Designing an antibody against YybR

Our target is the putative HTH-type transcriptional regulator YybR from Anaerolineaceae: MTEIVKEERCPVEAVAEIIARKWVSLILRDLANGPQRFGQLEHSIKASPRILSMRLQELESDGLITRQVFAEVPPRTEYTLTDRGQLLIPLIDAMRQVGKDFI

We start from this antibody Fv, numbered sequentially along each chain: VH: QVQLKQSGAELVRPGASVKLSCKASGYTSTDIIMNWLKKRPGQGLEWIARIILIIGVVYYNENFKDKATLTAEKSSSNVYMQLSSLTSEDSAVYFCARRRITTDISDYYKNLVWGTGTTVTVSS VL: DIVMTQSQKFMSTSGGDRVSITCKTSQNINNRLAWFQQKPGQSPKLLIYSASTRHTGVSDRFTGSGSGTEFIFTISYAQSEDLADYFCHQVTVKSSTFGAGTKLELK

In silico complex, binder last:
Amino acid sequence: MTEIVKEERCPVEAVAEIIARKWVSLILRDLANGPQRFGQLEHSIKASPRILSMRLQELESDGLITRQVFAEVPPRTEYTLTDRGQLLIPLIDAMRQVGKDFI
Amino acid sequence: QVQLKQSGAELVRPGASVKLSCKASGYTSTDIIMNWLKKRPGQGLEWIARIILIIGVVYYNENFKDKATLTAEKSSSNVYMQLSSLTSEDSAVYFCARRRITTDISDYYKNLVWGTGTTVTVSS
Amino acid sequence: DIVMTQSQKFMSTSGGDRVSITCKTSQNINNRLAWFQQKPGQSPKLLIYSASTRHTGVSDRFTGSGSGTEFIFTISYAQSEDLADYFCHQVTVKSSTFGAGTKLELK
């Protein structure tokens, strides 16, 4: 993996490696509408909690979303798109538009 | 405070079009998001649209989608807003506001830079 | 779209008094709210972001509080240089919304 850093990666491939992970495009779709709690994402996407948590952690590590914890009883956690993550939303919108012919 | 340079005042007739410019002075990077806003006397600020320069995508306020068109020159980081079919309701000061793309939500406002404003006066 | 409501269009001060301005939102936005100051003929100036965090160089006379759907901006003792329009702001991926503003005037 580290040995590949010397070559320019295809921009399409860079984006594909992000959105090809299961549930990621749906997570981005939901976050385009505003910050979401874990339970809101779980209800909307119907992914297992473990997989959803892993995808959210990966997206946060990639700088595409941020996690915010609010001091409530019990504490509430929300996820929000970063500016970098927002760059992917036009692609998600295009998938929605094209996908009308596939449902 | 550093301000973005905007084009000069415009005095125009109803029905005409005008093209306003905003230069992201001191930057050649395309990692910016440029907003345009309208301020009329006695009224609050209205958000018109934003362009994400690196990908060229524009998001419009629904109320302005038939009024305003945003374009950009990526090589110079100049952003333009054309206002069409002008009426007296379009008389206002128009501001641009630039933000750099960030991965930290708390930085949304810290790097915000405003333009000097362009006054557009539509008179019969 | 998120509606931002500032119920007071005008506020008056005689100088040295405490002024508080309220912004209510149609949806819970947690702490994702900013306060701006704008004087005639000038660009807006950021005062408070994340509901309560003071921007660099902003006087500690300005404070923000609240979360969720109700937010308060306070000037602890108003001075003549504080006569301006004040408005709340929030941003989403595809949109941005300002409150209608509150003009602080001299009595």

Every structure and change in binding here is predicted by a computational model, and none is measured.

We begin with light-chain N28E/N30D. N28 only grazes the target's R76, while N30 rests on the target's F70 and hydrogen bonds to its R76 and E78. By the model, this design is less likely to bind, so the starting antibody remains the current lead. No reliable pose emerges, but the added negative charge may be repelled by the target's E78.

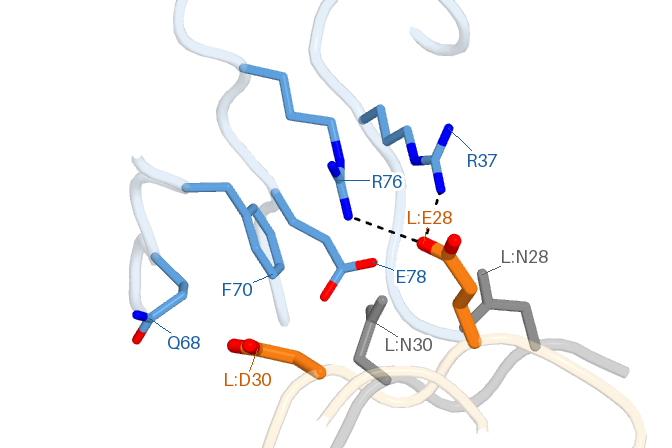
Light-chain N28E/N30D near target F70, R76 and E78, with old side chains in gray, new ones in orange and target residues in blue. Each close-up shows one of several predicted models, with close polar atoms joined by dashes; the description keeps to bonds found in a majority of the models.

Now consider heavy-chain I33R/I55L. I33 lies against the target's D83, and I55 covers its L87 and P90. The model finds this pair far less likely to bind, and we leave it behind. There is no dependable structure to inspect. Arginine beside an aspartate sounds attractive, but it may be too long here, or leucine may fit the hydrophobic patch poorly.

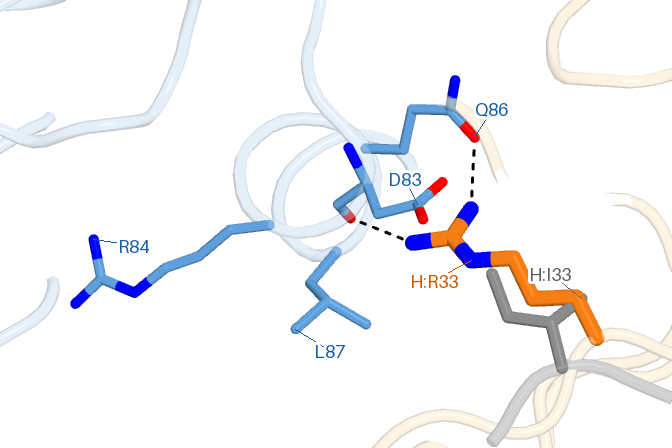
Heavy-chain I33R beside target D83, R84, Q86 and L87.

Heavy-chain I33K/R99K/I101S changes three neighbors of the target's D83. I33 touches it, R99 forms a salt bridge with it, and I101 packs against it along with target R84 and L87. Binding becomes far less likely in the model, and the current lead stands. Without a trustworthy pose we cannot separate the mutations, though serine plausibly removes useful hydrophobic packing.

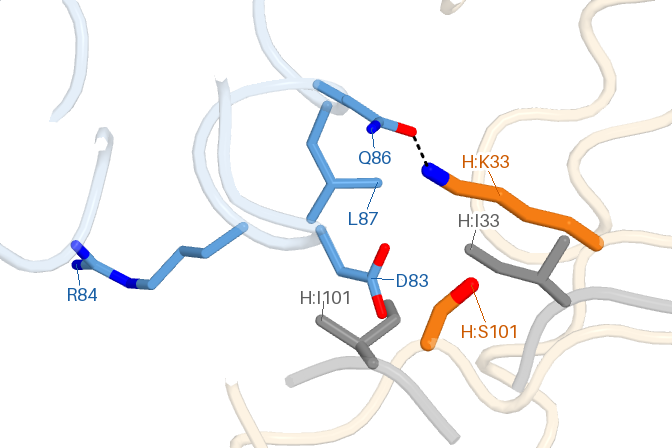
Heavy-chain I101S and I33K with target D83, R84, Q86 and L87.

Next, heavy-chain T103Y comes with light-chain N30L. The threonine sits against the target's G63 and R84, and the asparagine hydrogen bonds to its R76 and E78. This design is dropped, being far less likely to bind by the model. Its placement is uncertain. Tyrosine may crowd a small site, and a leucine side chain cannot make the asparagine's hydrogen bonds.

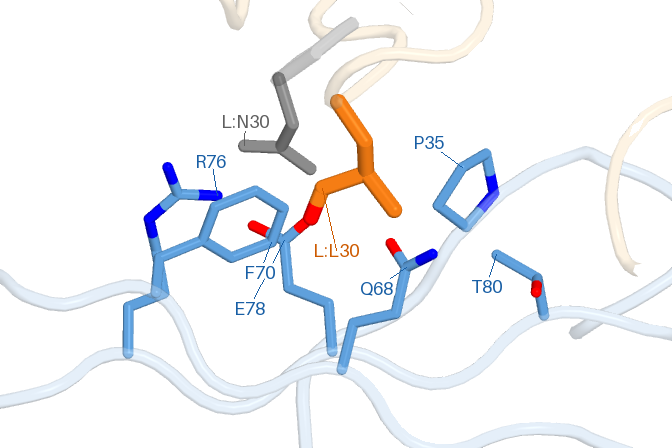
Light-chain N30L near target P35, F70, R76 and E78.

What about heavy-chain I33Y with light-chain N31R? The original residues touch the target's D83 and F70, respectively. The model rates the result far less likely to bind, so we keep the starting antibody. Again, no convincing pose appears. Arginine, lysine and tyrosine all reach farther than heavy-chain I33, which hints at limited room, but none is tested alone.

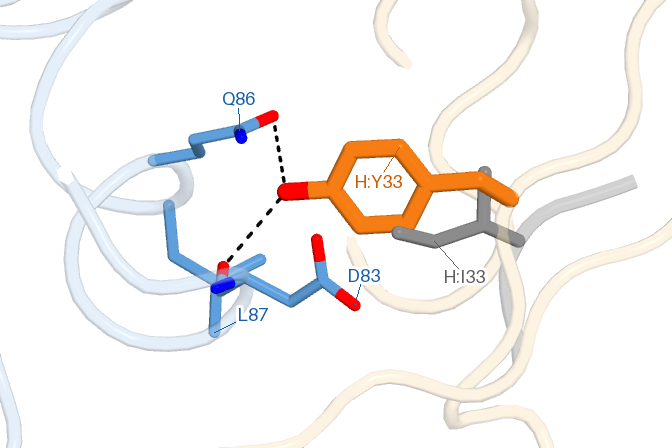
Heavy-chain I33Y beside target D83, Q86 and L87.

Light-chain K94Y replaces a lysine in CDR-L3 that forms a salt bridge with the target's D93. By the model, this design is far more likely to bind, and it becomes the current lead. The tyrosine hydrogen bonds to the target's backbone at L31 and L81 and packs against its G34, P35 and T80. Elsewhere, heavy-chain R50, I52 and Y59 engage target Q86, while light-chain N30 loses its bonds to target R76 and E78. This single mutation earns the credit, probably because tyrosine offers both a broad packing surface and a hydrogen-bonding tip.

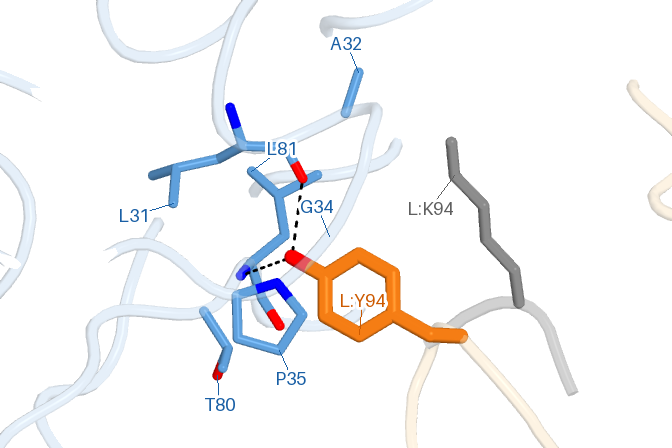
Light-chain K94Y among target L31, G34, P35, T80 and L81, with the old binder laid onto the new pose.

On that background, we take heavy-chain Y108R with light-chain N30S/T92G. Y108 leans on the target's D83, N30 now contacts the target's F70 and V69 backbone, and T92 has no steady partner. The model judges the combination more likely to bind, and all three mutations join the current lead. The pose shifts. Heavy-chain R108 forms a salt bridge with target D83 and a hydrogen bond to the backbone of target L81. Light-chain S30 meets target P35 and hydrogen bonds to target E78, while the recent heavy-chain contacts with target Q86 disappear. The new charge pair is an appealing explanation, though its contribution is not isolated.

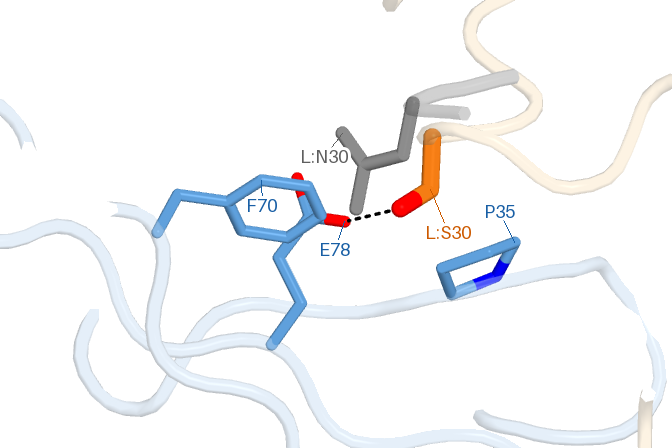
Light-chain N30S with target P35, F70 and E78, the old binder superimposed on the new pose.

We turn to CDR-H2 and heavy-chain V57L/Y59D. V57 rests on the target's P90, and Y59 just brushes its I89 and P90. This design comes out far less likely to bind in the model and is set aside. With no reliable pose, we can only suspect that aspartate is unwelcome by this hydrophobic surface, or that leucine crowds the proline.

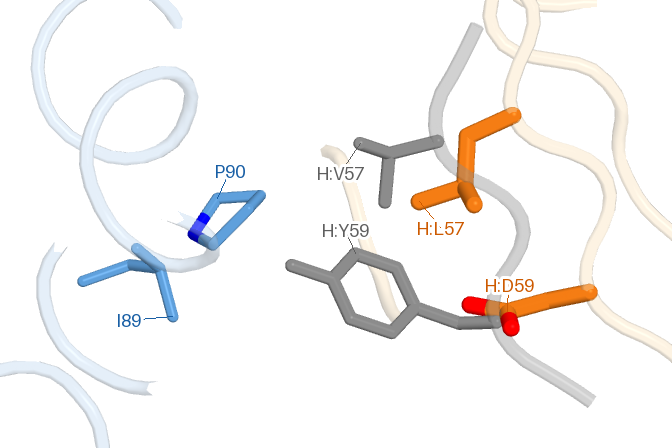
Heavy-chain V57L/Y59D beside target I89 and P90.

Light-chain Y94H exchanges one ring for another. In the shifted pose, Y94 packs against the target's A32, I89 and D93 and hydrogen bonds to that aspartate. Histidine makes the antibody less likely to bind, by the model, so tyrosine stays. The hydrogen bond survives but the packing is lost, suggesting that the larger ring matters in its own right.

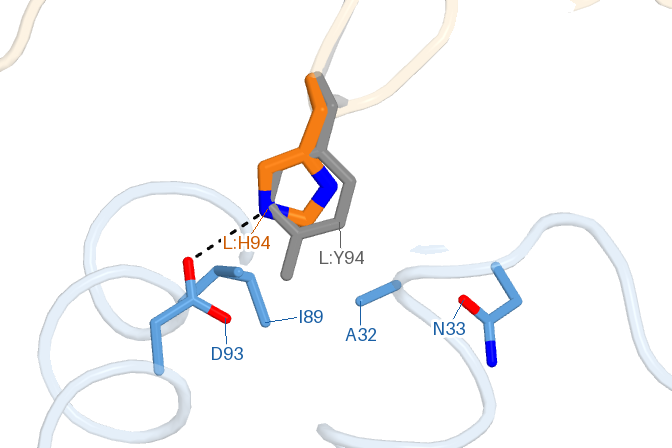
Light-chain Y94H with target A32, N33, I89 and D93.

Heavy-chain T102V alters a CDR-H3 residue whose backbone hydrogen bonds to the target's backbone at D83 and R84. The model calls this design less likely to bind, and we retain threonine. Valine still bonds to target D83 but no longer to R84, and heavy-chain I101, T103 and R108 also lose contacts. Since the two side chains are similar in shape, the hydroxyl may help position the loop.

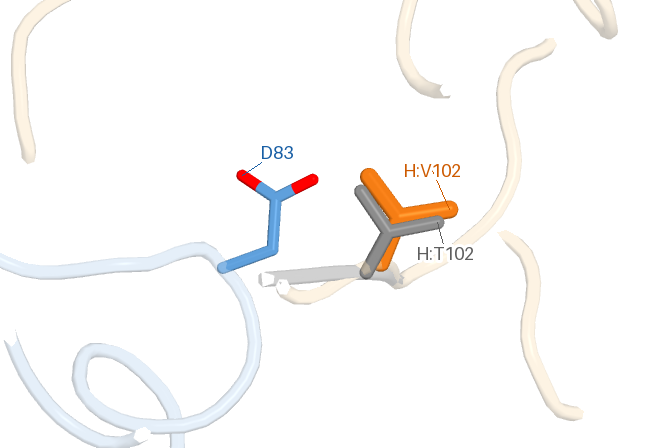
Heavy-chain T102V next to target D83.

Farther along that loop is heavy-chain L112K, at a position with no persistent target contact. The design is about as likely to bind as before, by the model, and the current lead is unchanged. Lysine finds no steady partner either, which probably explains the indifference, although heavy-chain I52 picks up a contact with target Q86.

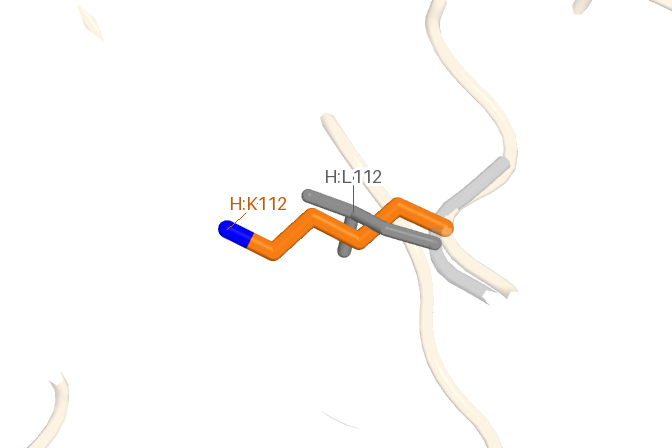
Heavy-chain L112K, with no target residue close enough to draw.

Heavy-chain I101L moves a branch in the side chain that packs against the target's D83, R84 and L87. In the model, binding is less likely, so isoleucine is kept. Leucine reaches target D83 and L87 but misses R84, and neighboring heavy-chain T102 loses its backbone bond to that arginine. Shape seems to matter here, beyond hydrophobicity alone.

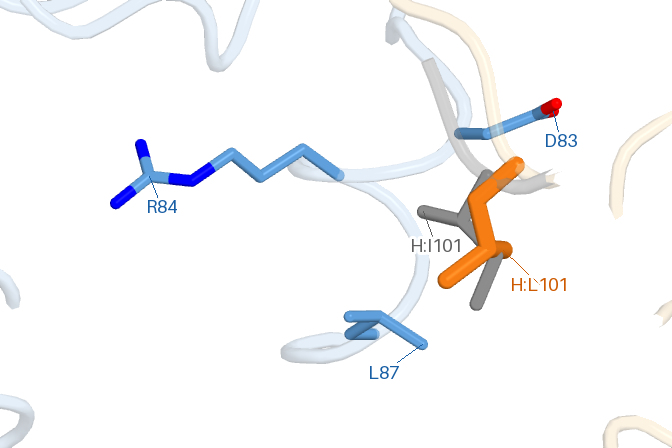
Heavy-chain I101L against target D83, R84 and L87.

Now take heavy-chain I55M/R108K. I55 covers the target's L87 and P90, while R108 engages its D83 and the backbone of its L81. The model makes this design far less likely to bind, and neither mutation is carried forward. Methionine touches only the proline, and lysine preserves the salt bridge without the backbone bond. Either loss could be responsible, so conserving charge and hydrophobic character is apparently not enough.

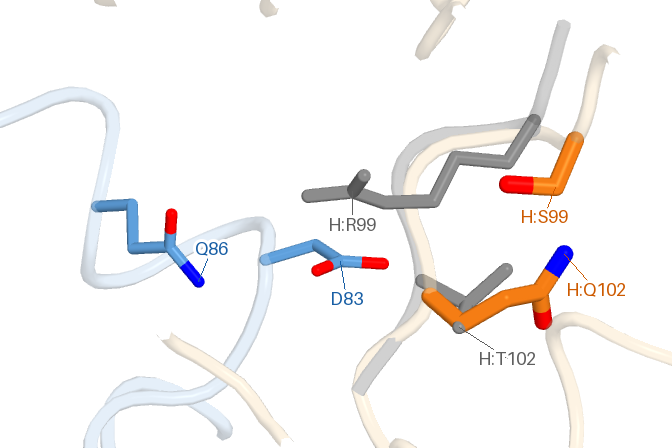
Heavy-chain T102Q and R99S near target D83 and Q86.



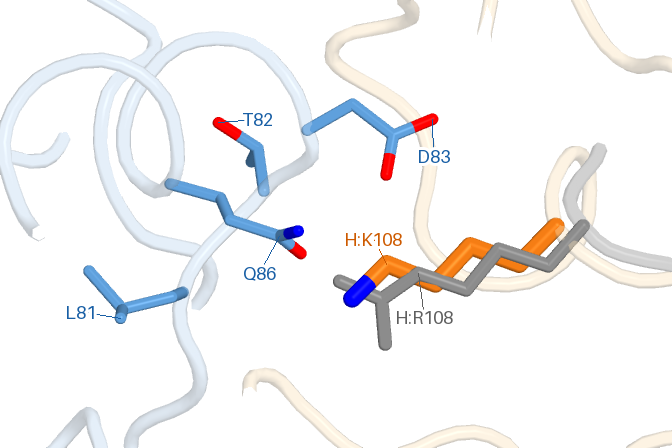
Heavy-chain R108K with target L81, T82, D83 and Q86.

Made from the same current lead, just before that pair, is heavy-chain R99S/T102Q. R99 supplies a salt bridge to target D83, and T102 pairs with the target's backbone at D83 and R84. This design too is far less likely to bind, by the model, and is discarded. It has no dependable pose, but serine cannot keep the salt bridge, and glutamine may disturb the loop.

In CDR-L1, we have light-chain I29L/R32Q. I29 skims the target's P35, and R32 hydrogen bonds to its Q68 and T80. By the model, this design is more likely to bind, and it becomes the current lead. Leucine still only skims target P35, glutamine just reaches target Q68, and heavy-chain I105 takes over from T103 in packing against target T82. These contacts do not explain the gain.

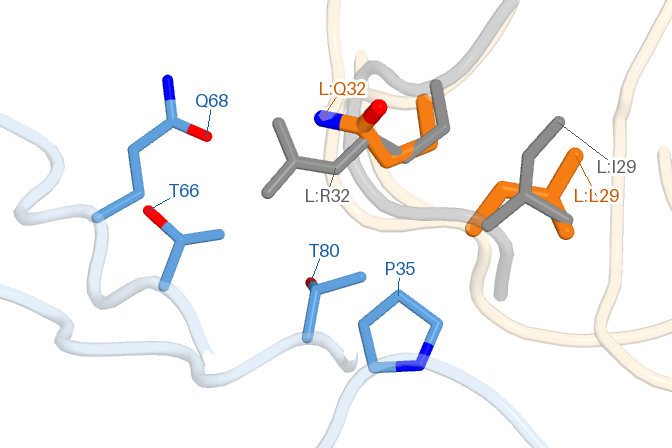
Light-chain I29L/R32Q near target P35, T66, Q68 and T80.

The best design overall carries heavy-chain Y108R and light-chain I29L/N30S/R32Q/T92G/K94Y. The model is confident in its interface and finds it far more likely to bind than the start.

Here is its sequence: VH: QVQLKQSGAELVRPGASVKLSCKASGYTSTDIIMNWLKKRPGQGLEWIARIILIIGVVYYNENFKDKATLTAEKSSSNVYMQLSSLTSEDSAVYFCARRRITTDISDRYKNLVWGTGTTVTVSS VL: DIVMTQSQKFMSTSGGDRVSITCKTSQNLSNQLAWFQQKPGQSPKLLIYSASTRHTGVSDRFTGSGSGTEFIFTISYAQSEDLADYFCHQVGVYSSTFGAGTKLELK

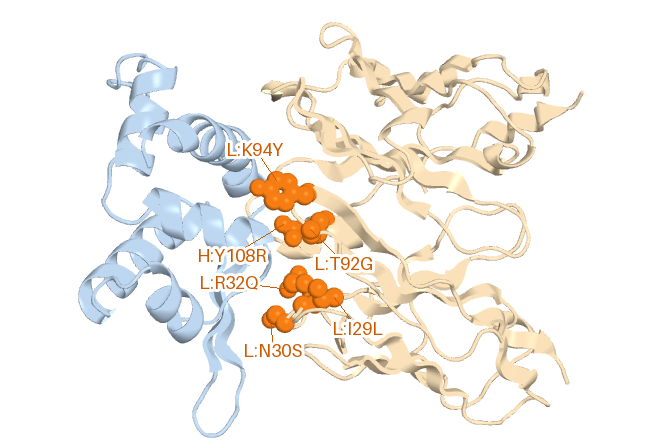
The whole final complex, with the target in pale blue, the binder in pale orange and side chains that differ from the start as orange spheres.

So what does this target want? The predictions favor tyrosine at light-chain 94, packing against target A32 and I89 and hydrogen bonding to target D93. They favor arginines at heavy-chain 99 and 108 around target D83, with heavy-chain I101 and T102 preserving the packing and backbone pairing at target R84. Branched hydrophobic residues at heavy-chain 55 and 57 cover target L87 and P90, and a small, neutral, polar residue at light-chain 30 suits target E78.

The predictions disfavor even close substitutes at light-chain 94 and heavy-chain 101 and 102. More tentatively, because those mutations come in groups, they argue against long side chains at heavy-chain 33, bulk at heavy-chain 103, and acidic residues facing the target's E78 or its I89 and P90 patch.